# Tuning a nanobody against bacterial arsenate reductase

The target is a bacterial arsenate reductase, an enzyme that reduces arsenate to arsenite. The site is made mostly of loops, bordered by a helix and a strand.

Target sequence: MTNKTIYFLCTGNSCRSQMAEGWAKKYLGDQWNVYSAGIEAHGLNPNAVKAMNEAGIDISVQTSDIIDPAILNNADLVVTLCGDAADKCPMTPPHVKKEHWGFDDPAKAEGTEEEKWAFFLRVRDEIGGKIAQFANAK

Starting nanobody: QVQLQESGGGLVQAGGSLRLSCAASGTLSDYNAVGWYRQAPGKERELVAGIYYNGITLYADSVKSRFTISRDNAKNTVYLQMNSLKPEDTAVYYCAARLRGDPIEDYWGQGTQVTVSS

Backbone model:
Amino acid sequence: MTNKTIYFLCTGNSCRSQMAEGWAKKYLGDQWNVYSAGIEAHGLNPNAVKAMNEAGIDISVQTSDIIDPAILNNADLVVTLCGDAADKCPMTPPHVKKEHWGFDDPAKAEGTEEEKWAFFLRVRDEIGGKIAQFANAK
Amino acid sequence: QVQLQESGGGLVQAGGSLRLSCAASGTLSDYNAVGWYRQAPGKERELVAGIYYNGITLYADSVKSRFTISRDNAKNTVYLQMNSLKPEDTAVYYCAARLRGDPIEDYWGQGTQVTVSS
């Protein structure tokens, strides 16, 4: 198996990186081993599961994990998803290609339940669009 | 700007111990994370141990239980205590840091050689 490895990182590995893992398994899964992690493991956010399911992607089996150095040291690409919380972004090894795709944290959305949900769906779709764009540029 | 200086490397026999130090400019509270990486001849630089702002420590499997990362904020210094050293631990060890508010760049020291004789 010679698939490349992509590692999505955020602070808590609960929302953004979980949704990114789901999207990337759909768009890249034949050519990439896809993982996600965080500095903290806050558990898989139920709204992320619901939002991704509405997009036709089941992430309910994914786990919330702290960064695994074996994956990190051997990744072909590390993608950090930290947005406004950039001061909590993980370190990356110098020989691993890295990109930063900052996204708003949907778990911090405020407003009515409808407004929070719309924010969640917007971030879901922004992440999906970025990954689709990445997949097509190859 | 961030400056990191490693010290404490040297020659040690297998089974021995060394303590590496990484002296940082500024205040350690300004760092999101500080880590130790190593590069053996002909190999890529790999993460060995890291300590994050929230106290979480990470260790490569090859060094778990033998190495301990810690920090002393008063001295702006991060330490790597290396016990039960093996010849395969021979490498140049680098200190690296991620500043708070910097989503992309890590900062690096110049490295210190650790050589473990069999």
């Amino acid at each position: 198996m010679t698939n490349k490895t992509i590692y999505f990182l955020c602070t808590g590995n609960s929302c953004r990186s979980q949704m990114a893992e789901g999207w990337a398994k759909k768009y890249l899964g034949d050519q990439w081993n896809v993982y996600s992690a965080g500095i903290e493991a806050h558990g898989l956010n139920p709204n992320a599961v619901k939002a991704m399911n509405e997009a036709g992607i089941d992430i309910s089996v994914q786990t919330s994990d702290i960064i695994d150095p074996a994956i990190l040291n051997n990744a072909d690409l590390v993608v950090t998803l930290c947005g406004d919380a950039a001061d909590k972004c993980p370190m990356t090894p110098p020989h691993v290609k890295k990109e930063h795709w900052g996204f708003d944290d949907p778990a911090k959305a405020e407003g009515t339940e409808e407004e929070k949900w719309a924010f969640f769906l917007r971030v879901r779709d922004e992440i999906g669009g970025k990954i689709a764009q990445f997949a097509n540029a190859k | 700007q961030v400056q990191l200086q490693e010290s404490g490397g040297g020659l040690v026999q297998a089974g021995g111990s060394l303590r590496l130090s990484c002296a940082a400019s500024g205040t350690l509270s300004d760092y999101n994370a500080v880590g130790w990486y190593r590069q053996a001849p002909g190999k890529e630089r790999e993460l060995v141990a890291g300590i994050y702002y929230n106290g979480i420590t990470l260790y490569a499997d090859s060094v778990k239980s033998r190495f301990t990362i810690s920090r002393d904020n008063a001295k702006n210094t991060v330490y790597l205590q290396m016990n039960s050293l093996k010849p395969e631990d021979t490498a140049v060890y680098y200190c690296a840091a991620r500043l708070r508010g910097d989503p992309i760049e890590d900062y690096w020291g110049q490295g210190t050689q650790v050589t473990v004789s069999s």

Numbering runs sequentially along each chain, not by an antibody scheme. All structures and effects on binding are computed, not measured.

The starting binder lies along target residues K88 to H95, with CDR2 near target I39 and E40 and CDR3 reaching target K98 and H100. Every replacement is in the binder, and each trial builds on the best design so far.

## Trial 1: V34A and Y53Q

Judged against the starting design, V34A with Y53Q confers diminished predicted binding. In CDR1, V34 only grazes target M91, while Y53 in CDR2 rests against target I39 and K88 and hydrogen-bonds to E40. The variant has no reliable pose, so neither replacement can be singled out.

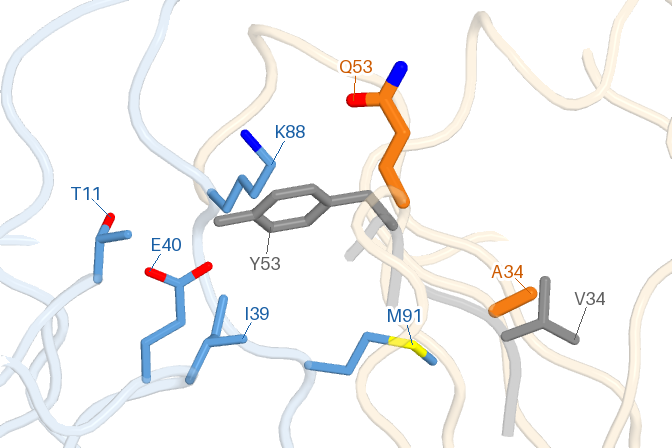
Y53Q and V34A near target I39, E40, K88 and M91, with old side chains gray, new ones orange and target residues blue. Here and below, any dashes link polar atoms that lie close in one sampled model; the text counts only contacts that most of the models share.

## Trial 2: N54D

The N54D replacement is predicted to be roughly neutral for affinity. In CDR2, N54 hydrogen-bonds to target E40. Aspartate instead sets a negative charge beside that glutamate but forms a salt bridge with target K88. The two effects may cancel, and N54 stays.

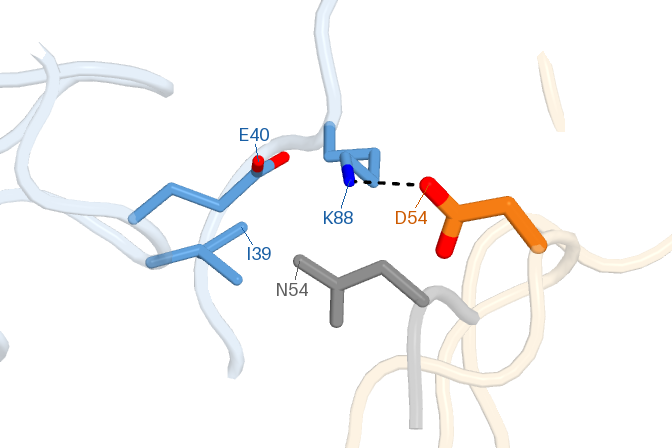
N54D with target I39, E40 and K88.

## Trial 3: N32K

Within the binder, N32K decreases predicted affinity. N32 in CDR1 lies against target K88 and hydrogen-bonds to the backbone of C89. The lysine variant cannot be placed with confidence, perhaps because a long, positive side chain is unwelcome beside K88.

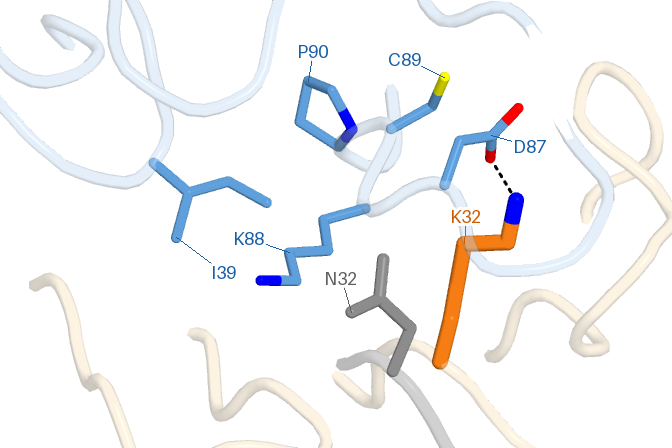
N32K with target I39 and D87 to P90.

## Trial 4: Y52R and Y59F

For Y52R with Y59F, the predicted call is far worse. Both lie in CDR2, where Y52 leans on target I39 and Y59 just brushes target P69. No dependable pose emerges. Trading a ring for a charge beside isoleucine is the likelier cause, though it is not tested alone.

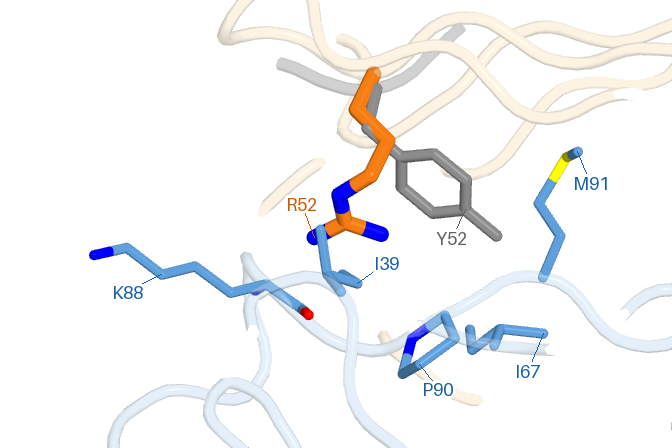
Y52R, laid onto the earlier design's pose, with target I39, I67, K88, P90 and M91.

## Trial 5: N32R

Given N32R, the variant is expected to fall short of the best design so far in binding. Like lysine, arginine replaces the small, neutral partner of target K88 and C89 with a long cation, and again the pose is uncertain. The starting design stands.

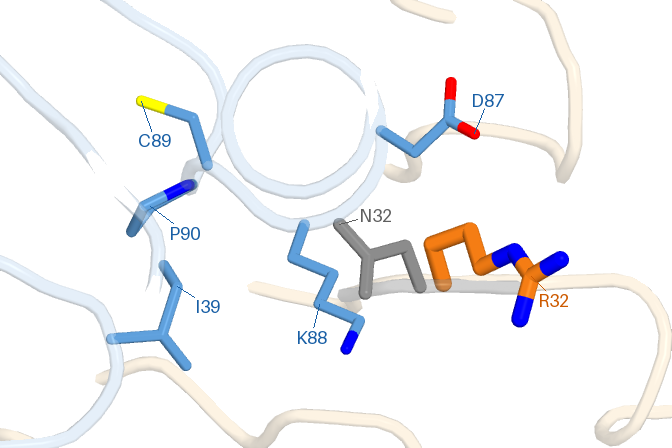
N32R with target I39 and D87 to P90.

## Trial 6: A33E

Judged against the best design so far, A33E confers improved predicted binding. Alanine at this CDR1 position simply touches target M91. Glutamate keeps that contact and adds a hydrogen bond to the M91 backbone, while binder A96 joins in against M91 and binder R98 gains a bond to the target C89 backbone. A firmer hold on this loop probably outweighs binder Y37 losing touch with target P94. A33E is carried forward.

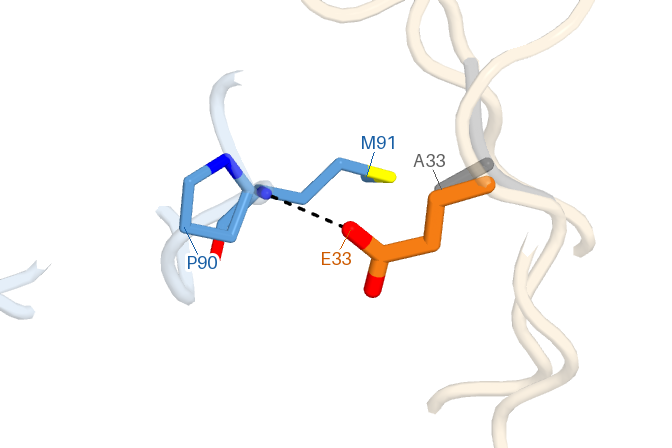
A33E with target P90 and M91.

## Trial 7: N54D

With E33 in place, the N54D replacement reduces predicted affinity. Aspartate again faces target E40, but this time without a salt bridge to K88. Binder positions 53 and 54 both lose their hydrogen bonds to E40, so little seems to offset the repulsion. N54 stays.

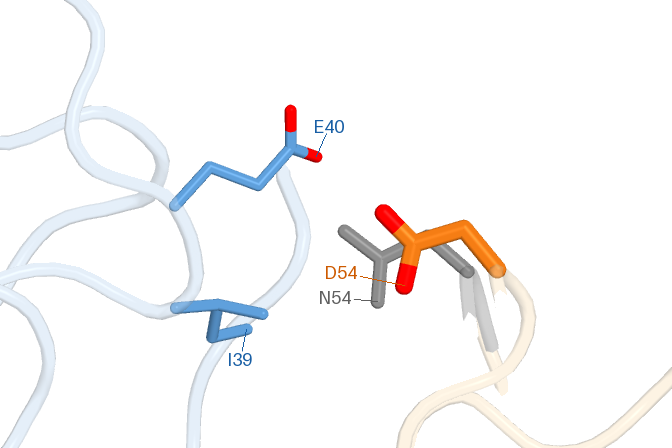
N54D with target I39 and E40.

## Trial 8: Y59I

Within the binder, Y59I does not appreciably alter predicted affinity. Tyrosine and isoleucine both merely skim target P69. Binder Y37 regains target P94 to no evident benefit, and the replacement is not kept.

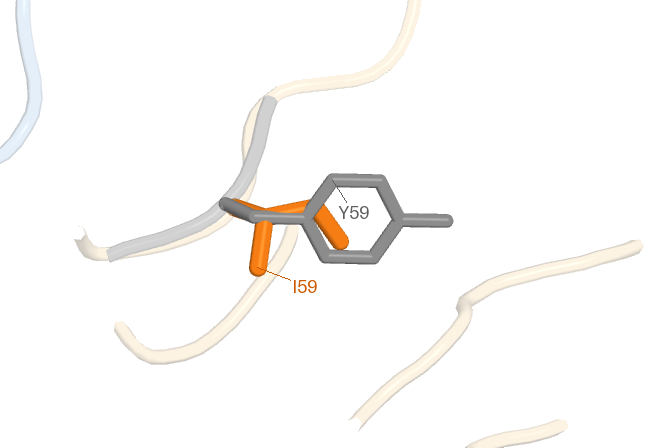
Y59I, with no target residue close enough to draw.

## Trial 9: Y59A

For Y59A, the predicted call is about the same. Even alanine keeps the glancing contact with target P69, which suggests that the ring contributes little to the interface. Y59 stays.

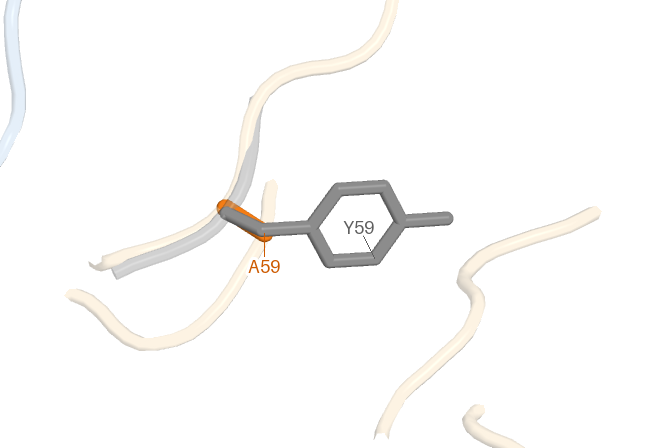
Y59A, with no target residue near enough to show.

## Trial 10: Y53F and R98Q

Given Y53F and R98Q, the variant is expected to bind less well than the best design so far. F53 keeps target K88 but loses I39 and the hydrogen bond to E40. In CDR3, binder R98 bonds to the backbone of target C89 and P90, whereas glutamine retains only the contact with M91. Those bonds may be worth more than relieving the like-charge pairing with target K98, though the two replacements are not separated. Neither is kept.

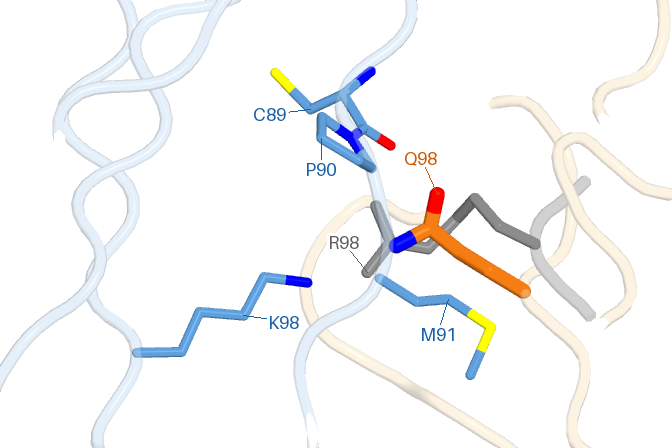
R98Q with target C89, P90, M91 and K98.

## Trial 11: N32R and I104L

Judged against the best design so far, N32R with I104L confers diminished predicted binding. Here arginine preserves the contacts of N32 with target K88 and C89, so it can fit, although its charge may still cost something. In CDR3, I104 grazes target K98 and H100, and leucine holds no lasting contact. These small differences do not clearly explain the drop, and the pair is dropped.

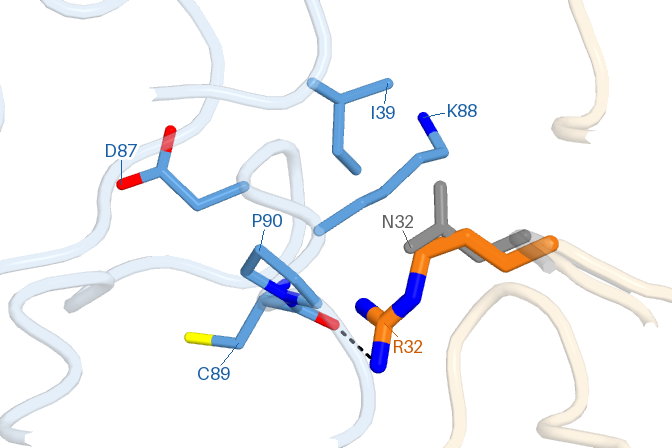
N32R with target I39 and D87 to P90.

## Trial 12: D106Y

The D106Y replacement sharply reduces predicted affinity. D106 in CDR3 sits against target M91 and forms a salt bridge with target K98. Tyrosine removes the charge and adds bulk, and no credible pose remains. The salt bridge is plausibly an anchor, and D106 stays.

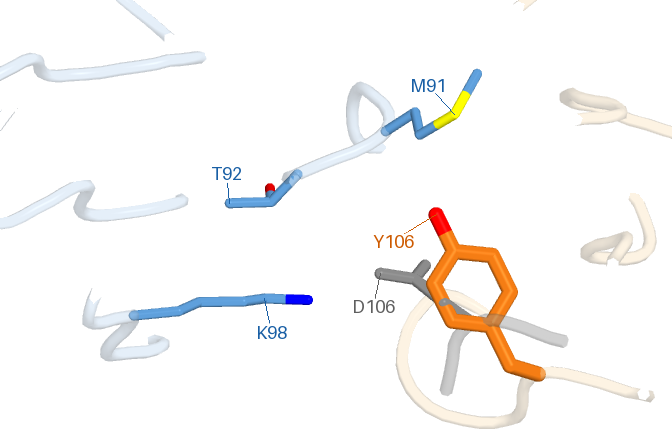
D106Y with target M91, T92 and K98.

## Trial 13: N54D and I104V

Within the binder, N54D with I104V decreases predicted affinity. V104 gains a backbone hydrogen bond to target K98, and D54 pairs with target K88 while still facing E40. However, binder Y53 loses its bond to E40, and framework L47 lets go of target P69 and N73. These losses may outweigh the gains, and neither replacement is kept.

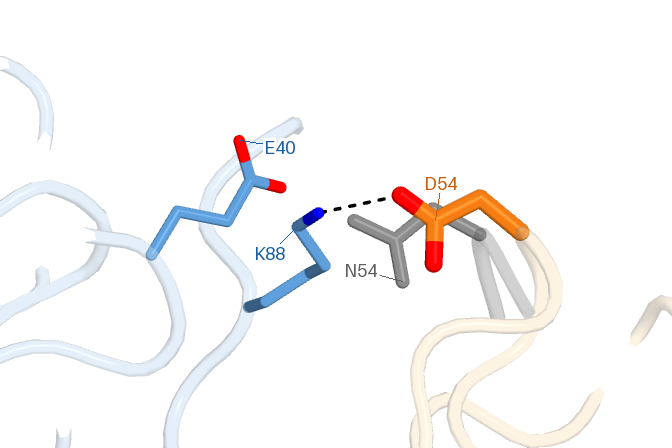
N54D with target E40 and K88, the old binder laid onto the new pose.

## Trial 14: N32Q and E33V

For N32Q with E33V, the predicted call is far worse. These CDR1 positions hydrogen-bond to the backbone of target C89 and M91. Glutamine lengthens the first side chain, and valine's side chain cannot hydrogen-bond at all. The variant has no trustworthy pose, possibly because both holds are disturbed, and it is set aside.

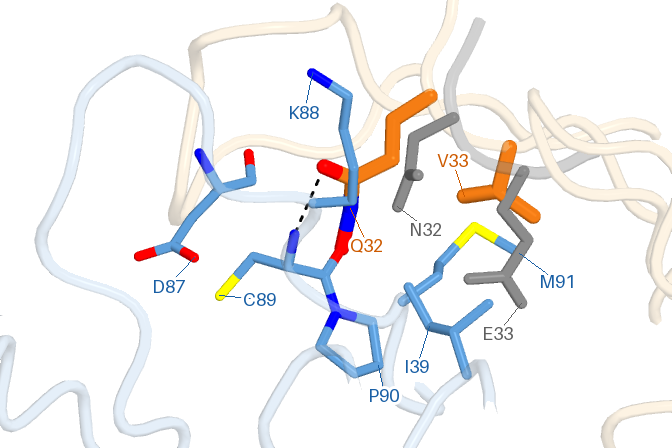
N32Q and E33V with target I39 and D87 to M91.

## Trial 15: Y53F and L58I

Given Y53F and L58I, the variant is expected to surpass the best design so far in binding. F53 gives up the bond to target E40 but stays against I39 and K88. Also in CDR2, position 58 shifts from target I66 and I67 to P69, while binder I56 takes up I66. Better nonpolar packing may explain the gain, though neither replacement can claim it alone. Both are carried forward. The contrast with trial 10 also hints that R98Q was the liability there.

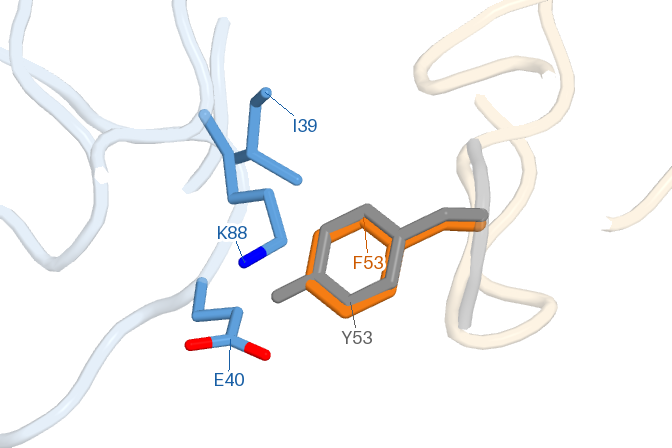
Y53F with target I39, E40 and K88.

## Trial 16: N54A and I56Y

Judged against the best design so far, N54A with I56Y confers greatly diminished predicted binding. A54 touches target E40 but loses the hydrogen bond. Y56 keeps the contact with target I66 and also presses on E40, while binder F53 loses target K88. Covering a carboxylate while removing its bonding partner is a likely cost. Neither replacement is kept.

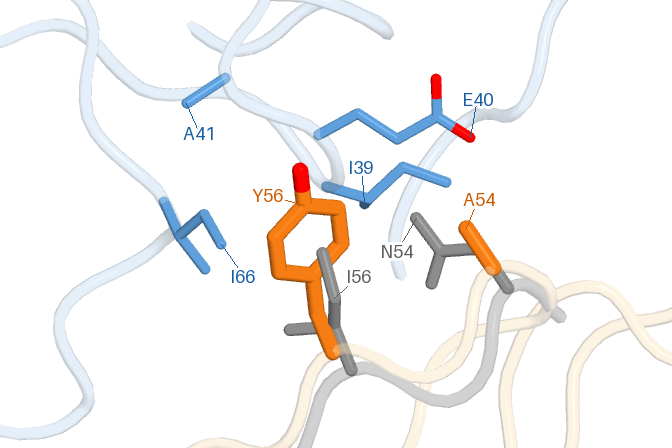
I56Y and N54A with target I39, E40, A41 and I66.

## Trial 17: P103F and I104V

The paired CDR3 replacements P103F and I104V enhance predicted affinity. P103 touches only target C89, whereas phenylalanine spreads across C82, G83, D87, C89 and H100. Position 104 goes from no stable contact to a light touch on target K98. The ring's broad coverage is the likelier source of the gain, although it is not isolated. Both are carried forward.

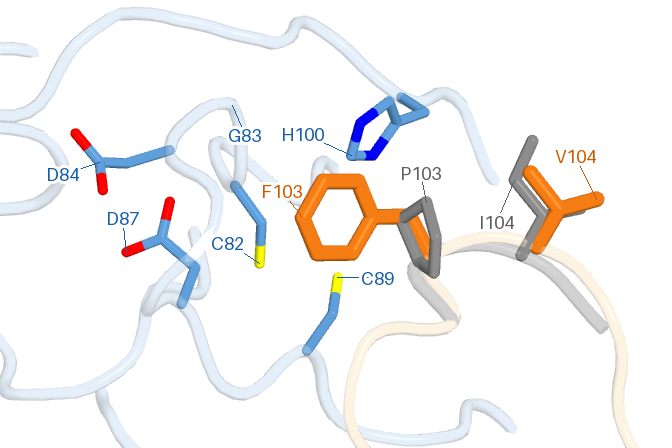
P103F and I104V with target C82, G83, D84, D87, C89 and H100.

## The resulting design

The best design overall carries A33E, Y53F, L58I, P103F and I104V. It is predicted to bind far better than the starting nanobody, and its modelled interface is moderately confident.

Final sequence: QVQLQESGGGLVQAGGSLRLSCAASGTLSDYNEVGWYRQAPGKERELVAGIYFNGITIYADSVKSRFTISRDNAKNTVYLQMNSLKPEDTAVYYCAARLRGDFVEDYWGQGTQVTVSS

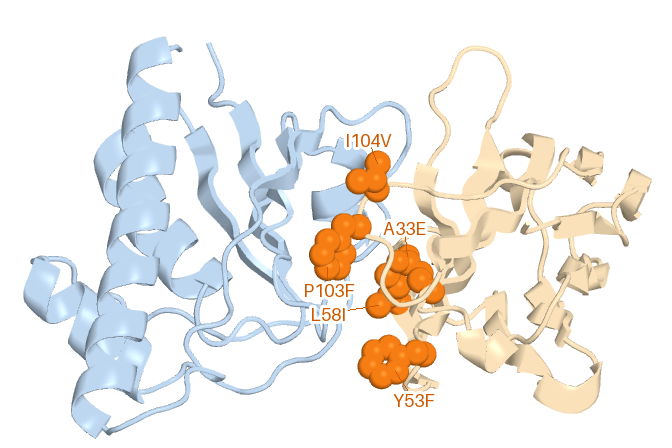
The whole final complex, target pale blue and binder pale orange, with side chains that differ from the start as orange spheres.

## What this target wants

The predictions favor a binder that grips the target's C89 to M91 backbone with hydrogen bonds, here from N32, E33 and R98, and meets target K98 with an acid, D106. Binder Y37, A96 and W108 add packing against target M91, P93 and P94.

Around this core, they favor rings at binder positions 52 and 53 near target I39 and K88, and a neutral hydrogen-bonding N54 facing target E40. Aliphatic side chains at binder 56 and 58 suit target I66 and P69, and an aromatic at 103 appears to suit the surface between target C82 and H100. Binder position 59 is tolerant.

The predictions disfavor long positive side chains at binder position 32 and tyrosine in place of D106, and they show no benefit from an acid at 54. Paired replacements also suggest, less certainly, avoiding arginine at 52, bulk at 56, and the loss of hydrogen bonds at 33, 54 or 98.